# Reading an antibody interface on an acidic lipocalin-like domain

A glutamate on one strand of the target sits among tyrosine, asparagine and arginine side chains from an antibody's heavy chain, and many more acidic residues lie around it. The target is a lipocalin-like domain-containing protein from Pedobacter, possibly just one domain of it, and the binder is an antibody Fv.

Target sequence: MKKALLILFVAVASLTACKKDPEDKLQGRWNLTKAYFVESTNGTKTSEHNETYEKGDLYVVFDGNKISVYEDGELDDNGTFTATGNSITIKSNNGEEETNQLRWNSKKEFVITSEGTDVIGNTTYVYKSEMTFNKD

Starting Fv: VH: EVQLVQSGAEVKKPGESLKISCKGSGYTVDKYYIGWVRQMPGKGLEWMGIINLKYSAARYSPSFQGQVTISADKSISTAYLQWSSLKASDTAMYYCARLFTFYYAFVFWGQGTLVTVSS VL: DIQMTQSPSSLSASVGDRVTITCRASQSRRHNLNWYQQKPGKAPKLLIYAAYRLASGVPSRFSGSGSGTDFTLTISSLQPEDFATYYCQQGRINRTTFGQGTKVEVK

Co-folded model of the target and the binder:
Amino acid sequence: MKKALLILFVAVASLTACKKDPEDKLQGRWNLTKAYFVESTNGTKTSEHNETYEKGDLYVVFDGNKISVYEDGELDDNGTFTATGNSITIKSNNGEEETNQLRWNSKKEFVITSEGTDVIGNTTYVYKSEMTFNKD
Amino acid sequence: EVQLVQSGAEVKKPGESLKISCKGSGYTVDKYYIGWVRQMPGKGLEWMGIINLKYSAARYSPSFQGQVTISADKSISTAYLQWSSLKASDTAMYYCARLFTFYYAFVFWGQGTLVTVSS
Amino acid sequence: DIQMTQSPSSLSASVGDRVTITCRASQSRRHNLNWYQQKPGKAPKLLIYAAYRLASGVPSRFSGSGSGTDFTLTISSLQPEDFATYYCQQGRINRTTFGQGTKVEVK
């Protein structure tokens, strides 16, 4: 009896102090507001570029385990997602899957970092983006 | 050197099937996307669709959805474009091109496959 | 769908001329605007990516500018090998649209 009540009390305390699951923090509509792009060739930065975006130019909607991407008001892609505190994995409905780094600047702002590498002959290209989303 | 080598020119009759290929060589990538582009005689470039070779996951332009099949064999770095029943209006040059997804740019292009469909 | 409208559809020019080709997107997508050159009987070649960036091996006489919906390809001093058709393109993983092309012809 006391042992069962202690276990229940710890569970209740954990529930009242529990952080929201990463998927719960993502729920709703988020607008792309800025992006930072870097290109490197054989380890040397060769270009960088900043873009700013207006509300509605590109936005994502998280609804339960579903994600939908809108560009110019049109549905661009949809699928399912999972997230941790520092990553998001998106499985498109066509079977494509991608995992990206996720970081939170605040409860209303997150950043997705994507990186790609391409080897062309003896040259290695690295592309990096940081895309900042703000809660609608 | 990165190369995209397409299968040779085809002369077909309406109603025949056709599968053309695009083989890539000379690179290793984290993401591997091949797009298909049509150019009808004297006309501009039209995007048909794209495929992620890693997942064999194809996406189509609305204008080409249901009209063609895009497929891949990642073991030989090859993408395919296929018709089940050719029409005379399918007469065109068909290019494959490798997408750099970061900027959605087609950086490397195959030499093209001329498809002629006539009675 | 994004519509890409190039202007002009054709132009006549002489070697040494400054050539300007414009591309209007129906909606703003600043970093995904690319330019291609195509010579008769040849595959297209990437000239400019991300609106401003010269592709590898492209001469510095080519430049791209613009943002939002209006973009420009400029050839500062036209050379004999620059007579070709030029295409703008805006892309997304799921949707890519080419402009209708601008043919640059010998005057």

All structures and affinity outcomes here are predictions from computer models, not measurements. H: and L: mark heavy- and light-chain residues, numbered sequentially along each chain; residues without a prefix, such as that glutamate, Glu96, belong to the target. Each candidate is compared with the parent sequence, the best design so far.

## The first hypervariable loops

We begin with H:tyrosine 33 to glycine, in CDR-H1, where the tyrosine rests against Glu96 and hydrogen-bonds to it. Affinity is expected to stay about the same, so the parent sequence stands. Glycine makes no lasting contact, but new hydrogen bonds from H:Tyr32 to the Thr117 backbone and from H:Tyr103 to Glu39 may compensate.

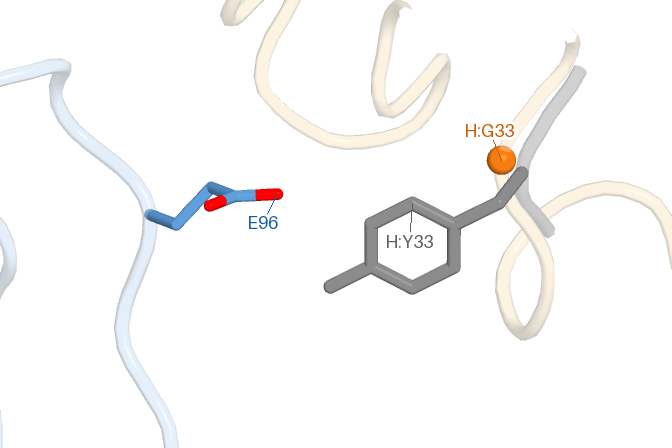
H:tyrosine 33 to glycine beside Glu96, with the old side chain in gray, the new in orange and target residues in blue. Only one of the repeated predictions is pictured each time, with dashes for its possible hydrogen bonds; the discussion ignores those that don't recur across predictions.

In CDR-L1, L:arginine 30 to serine replaces a residue that only grazes Glu51. Little change in affinity is expected, and the edit is set aside. Serine has no steady partner, while neighboring L:Arg29 gains a salt bridge to Asp72, perhaps offsetting the lost charge.

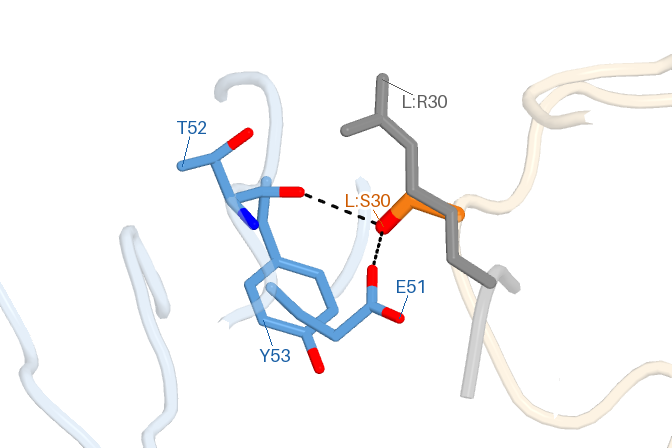
L:arginine 30 to serine, with Glu51, Thr52 and Tyr53.

## Around Tyr127, Glu39 and Ile120

H:phenylalanine 100 to glutamine alters a CDR-H3 residue lying against Ile120 and Tyr127. This candidate is expected to enhance affinity and becomes the parent sequence. Glutamine merely brushes Tyr127, but H:Tyr103 now hydrogen-bonds to Glu39, L:Arg53 hydrogen-bonds to Ser47, and L:Arg29 pairs with Asp72. The benefit may come from letting other residues settle.

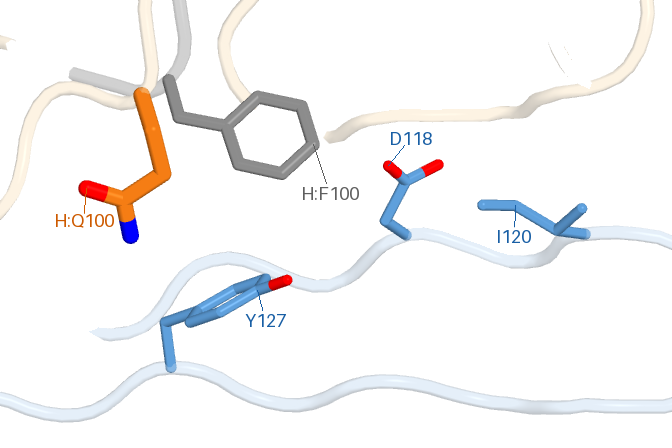
H:phenylalanine 100 to glutamine, with Asp118, Ile120 and Tyr127.

The next candidate combines H:asparagine 52 to leucine, in CDR-H2, with L:tyrosine 49 to glutamate, in the framework. The old residues hydrogen-bond to Glu96 and Glu39, respectively. The pair is expected to reduce affinity and is dropped. The binder shifts, leaving the leucine against Leu6 and the glutamate barely reaching His49. Both edits remove a hydrogen-bond donor facing an acid, so either could be responsible.

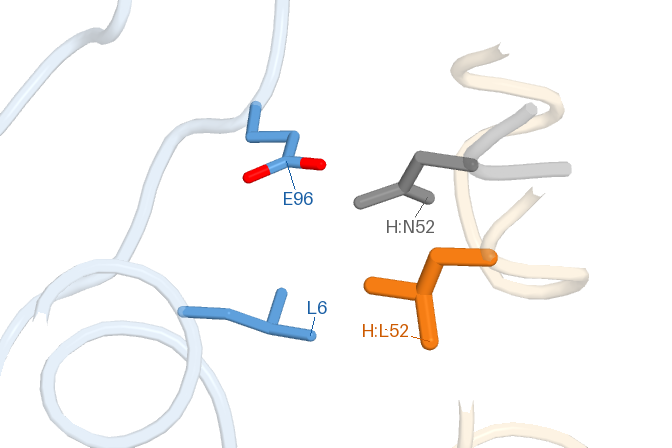
H:asparagine 52 to leucine, with Leu6 and Glu96.

H:tyrosine 103 to alanine shortens a CDR-H3 side chain that hydrogen-bonds to Glu39 and leans on His49. We expect this to reduce affinity, and the tyrosine stays. Alanine reaches neither partner, the binder moves, and H:Phe102 loses Tyr127. The tyrosine probably helps position the loop.

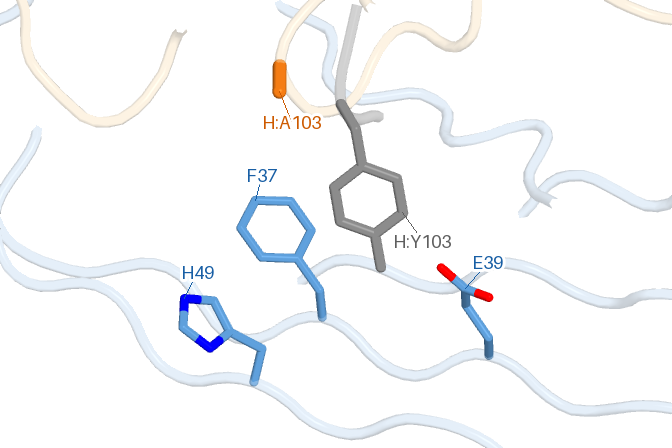
H:tyrosine 103 to alanine, with Phe37, Glu39 and His49.

At the base of that loop, H:phenylalanine 108 to methionine replaces a ring in faint contact with Ile120. Expected affinity is essentially unchanged, so the edit is not kept. Methionine finds no stable contact, suggesting that the ring contributes little here.

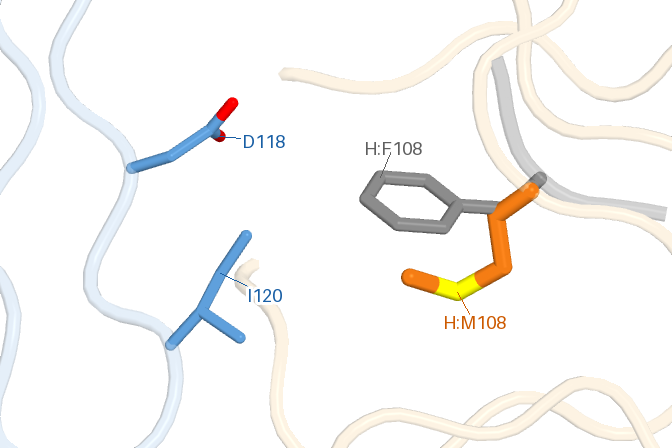
H:phenylalanine 108 to methionine, with Asp118 and Ile120.

## The Thr117 strand and the light-chain loops

H:aspartate 30 to tyrosine comes together with L:arginine 30 to glutamine. The aspartate hydrogen-bonds to the Thr117 backbone; in this parent sequence, the arginine contacts Thr52 and Tyr53 and forms a salt bridge with Asp57. The combination is expected to reduce affinity and is discarded. In a shifted pose, tyrosine meets Asp118 and Tyr127, and glutamine hydrogen-bonds to Lys55, Asp57 and Asp72. Losing the salt bridge and the backbone pairing of H:Thr28 with Val119 may outweigh these contacts, though the edits cannot be separated here.

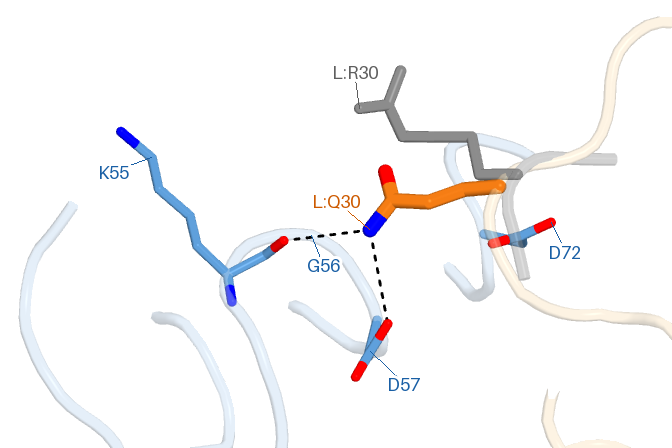
L:arginine 30 to glutamine, with Lys55, Gly56, Asp57 and Asp72, and the old binder laid onto the new pose.

In CDR-L3, L:arginine 95 to leucine replaces a salt-bridge partner of Glu74. This is expected to reduce affinity, so arginine remains. Leucine makes no steady contact and nothing else changes appreciably, which points to the lost charge pair as the cause.

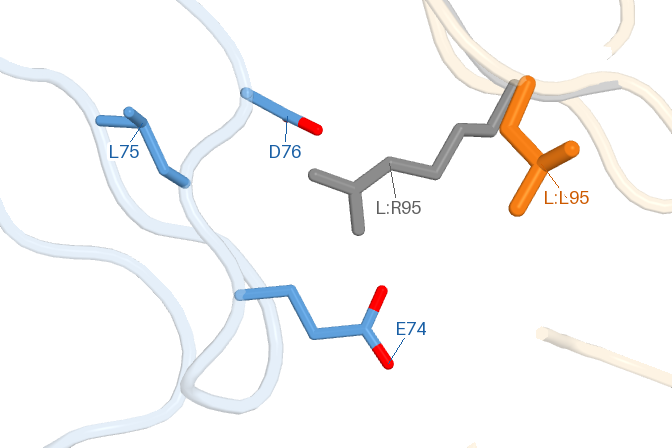
L:arginine 95 to leucine, with Glu74, Leu75 and Asp76.

Nearby, L:isoleucine 93 to lysine changes a residue with no regular target partner. The edit is expected to enhance affinity and joins the parent sequence. Lysine forms a salt bridge with Glu98, and the H:Ala58 backbone gains a hydrogen bond to Asn94, although H:Arg59 loses its bridge to Glu96. A flexible, positive side chain plausibly suits this acidic surface better than a hydrophobic one.

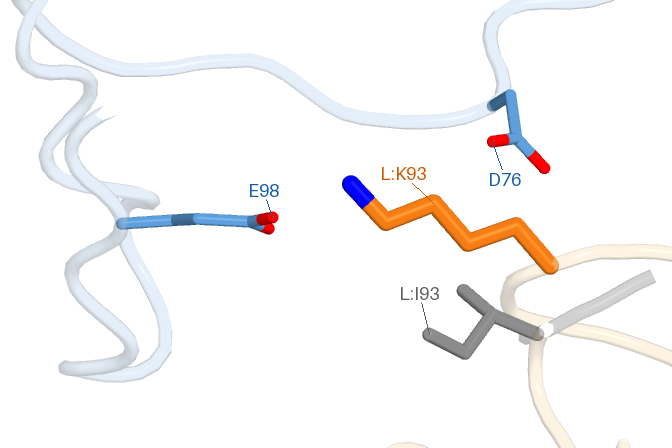
L:isoleucine 93 to lysine, with Asp76 and Glu98.

Back in CDR-L1, L:histidine 31 to glutamine replaces a ring that sits against Glu51 and hydrogen-bonds to it. The change is expected to reduce affinity and is left out. Glutamine hardly touches Glu51, and several CDR-H1 contacts disappear. Histidine's rigid ring may present its donor more precisely.

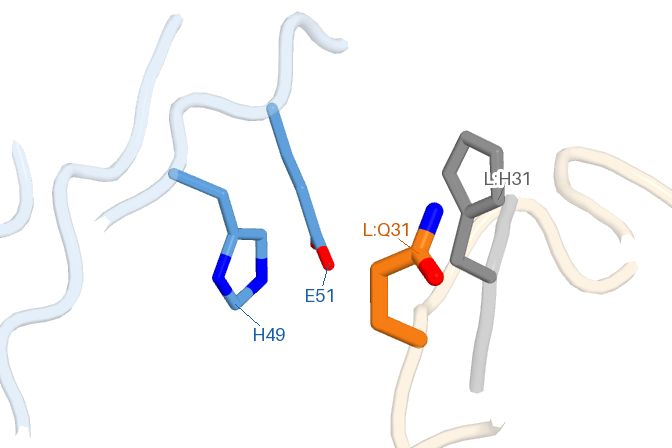
L:histidine 31 to glutamine, with His49 and Glu51.

## The second hypervariable loops

H:asparagine 52 to aspartate is paired with H:tyrosine 55 to leucine. Both old residues touch Glu96, the asparagine through a hydrogen bond; the tyrosine also lies along Glu97 and bonds to its backbone. These edits are expected to reduce affinity sharply, and neither is kept. Aspartate puts a negative charge beside Glu96, while leucine retains only nonpolar contact with that residue. Repulsion and lost hydrogen bonds may both contribute.

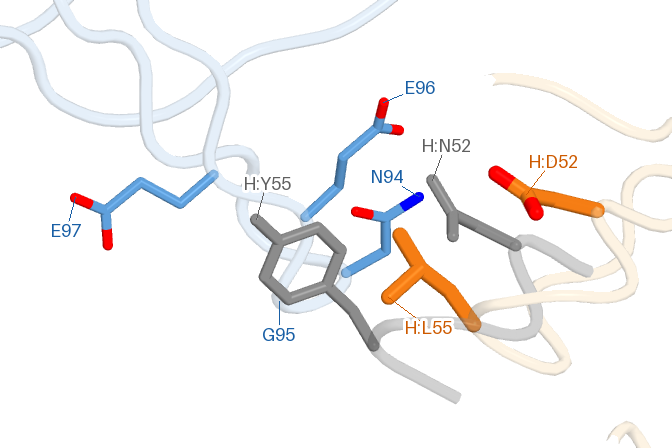
H:tyrosine 55 to leucine and H:asparagine 52 to aspartate, with Asn94, Gly95, Glu96 and Glu97.

L:alanine 51 to valine enlarges a CDR-L2 residue with no steady target contact. Affinity is expected to hold level, and the parent sequence stands. Valine also stays clear of the target, and gains and losses elsewhere seem to cancel.

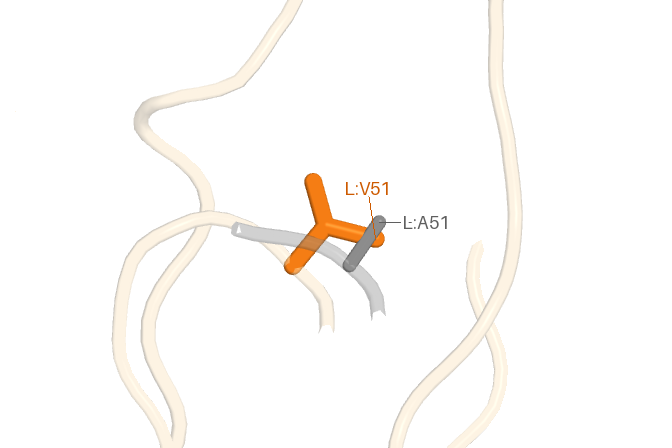
L:alanine 51 to valine, with no target residue close enough to draw.

## The acidic turn around Asp72

L:arginine 92 to glutamine changes a CDR-L3 residue that forms salt bridges with Glu71, Asp72 and Glu74. It is expected to reduce affinity, and the arginine is retained. Glutamine manages a hydrogen bond to Glu71, but a neutral amide probably cannot satisfy this cluster of charges.

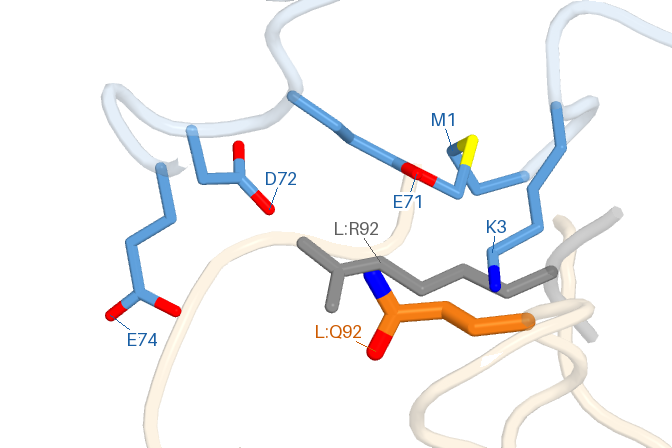
L:arginine 92 to glutamine, with target residues including Glu71, Asp72 and Glu74.

Another candidate, L:arginine 92 to tyrosine, replaces the same salt-bridging residue. It is expected to reduce affinity greatly and is also dropped. The ring only skims Glu71, and L:Asn94 loses a hydrogen bond to Asp76. Both variants suggest that positive charge matters here, with a bulky ring being the poorer substitute.

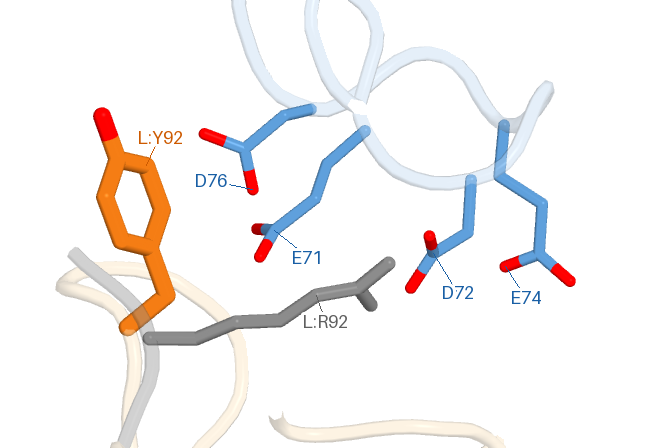
L:arginine 92 to tyrosine, with Glu71, Asp72, Glu74 and Asp76.

## The heavy chain along Asn94 and Thr117

H:tyrosine 32 to histidine accompanies H:alanine 58 to proline. The tyrosine has no consistent target contact, while the alanine's backbone hydrogen-bonds to Asn94. Together the edits are expected to enhance affinity, and both enter the parent sequence. Histidine has no steady partner, proline barely meets Asn94, and H:Tyr103 settles against Tyr127. Proline might stiffen CDR-H2, but the contacts neither explain the gain nor assign it to one edit.

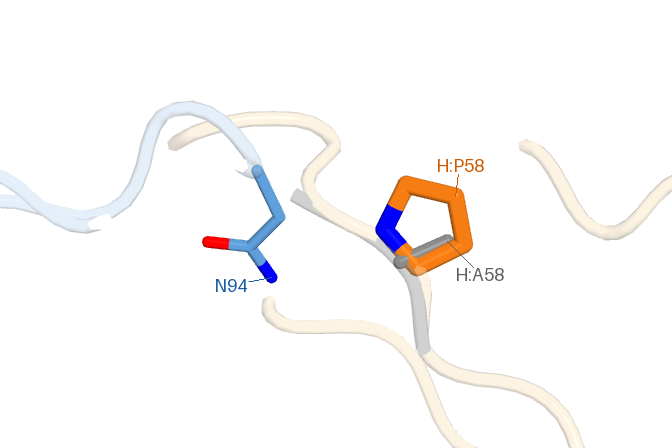
H:alanine 58 to proline, with Asn94.

Next come H:tyrosine 55 to histidine and L:lysine 93 to histidine. The tyrosine covers Gly95 through Glu97 and bonds to the Glu97 backbone; the lysine has no steady partner in this parent sequence. The pair is expected to reduce affinity substantially and is not adopted. H:His55 keeps the hydrogen bond but loses Gly95, L:His93 grazes Asp76 and Asp77, and CDR-H1 loses backbone pairing. The smaller ring, the diminished positive charge, or both could be responsible.

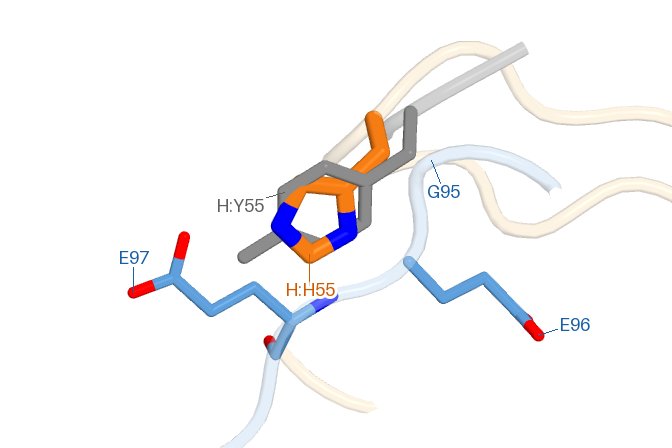
H:tyrosine 55 to histidine, with Gly95, Glu96 and Glu97.

H:aspartate 30 to tyrosine now appears alone, replacing a residue that rests on Gly116 and Thr117 and hydrogen-bonds to the Thr117 backbone. We expect it to reduce affinity by a large margin, so aspartate stays. Tyrosine keeps only Gly116, the binder shifts, and H:Thr28 separates from Val119. Both candidates carrying this tyrosine lose that pairing, suggesting that the ring disrupts the fit along the strand.

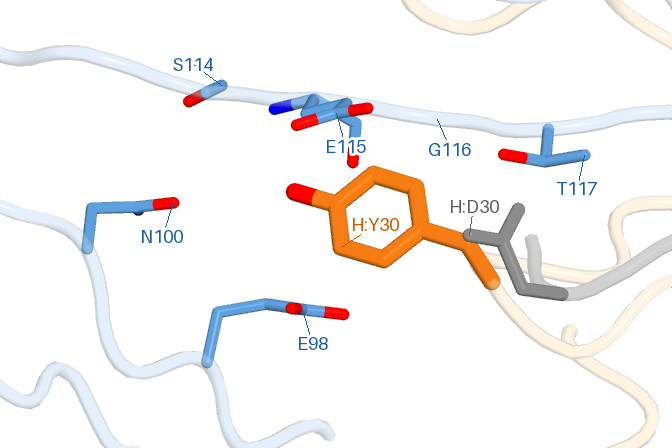
H:aspartate 30 to tyrosine, with target residues including Glu115, Gly116 and Thr117.

## What the target wants from a binder

The best design carries H:phenylalanine 100 to glutamine, L:isoleucine 93 to lysine, H:tyrosine 32 to histidine and H:alanine 58 to proline. It is expected to enhance affinity greatly over the start, and its interface is modeled with confidence.

Final Fv: VH: EVQLVQSGAEVKKPGESLKISCKGSGYTVDKHYIGWVRQMPGKGLEWMGIINLKYSAPRYSPSFQGQVTISADKSISTAYLQWSSLKASDTAMYYCARLQTFYYAFVFWGQGTLVTVSS VL: DIQMTQSPSSLSASVGDRVTITCRASQSRRHNLNWYQQKPGKAPKLLIYAAYRLASGVPSRFSGSGSGTDFTLTISSLQPEDFATYYCQQGRKNRTTFGQGTKVEVK

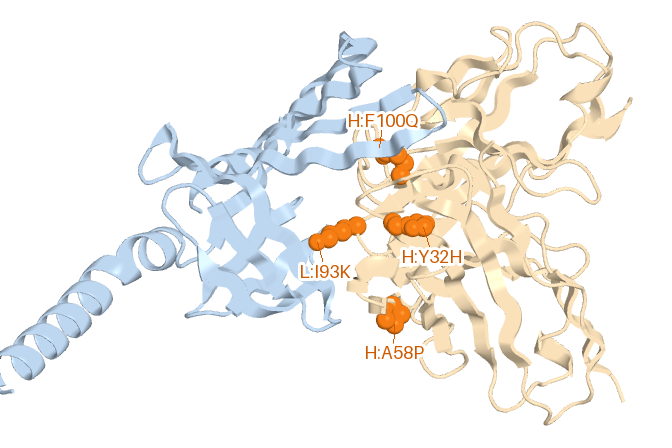
The final complex, with the target in pale blue, the binder in pale orange and side chains that differ from the start as orange spheres.

The predictions favor positive charge facing the acidic turn, especially L:Arg92 and L:Arg95. Lysine is also favored over isoleucine at L:93, although its salt bridge does not persist. Elsewhere they favor well-placed hydrogen-bond donors: L:His31 at Glu51 and, on evidence from paired edits only, H:Asn52 and H:Tyr55 along Glu96 and Glu97.

CDR-H1 appears to need compact H:Asp30 and backbone pairing with Thr117 and Val119. In CDR-H3, H:Tyr103 is worth keeping beside H:Phe102, which lies against Tyr127, while position H:100 does better with glutamine than with phenylalanine.

The models argue against neutralizing L:Arg92 or L:Arg95, placing a bulky ring at H:30 or L:92, trimming H:Tyr103 and, less certainly, adding acids opposite Glu96 or Glu39.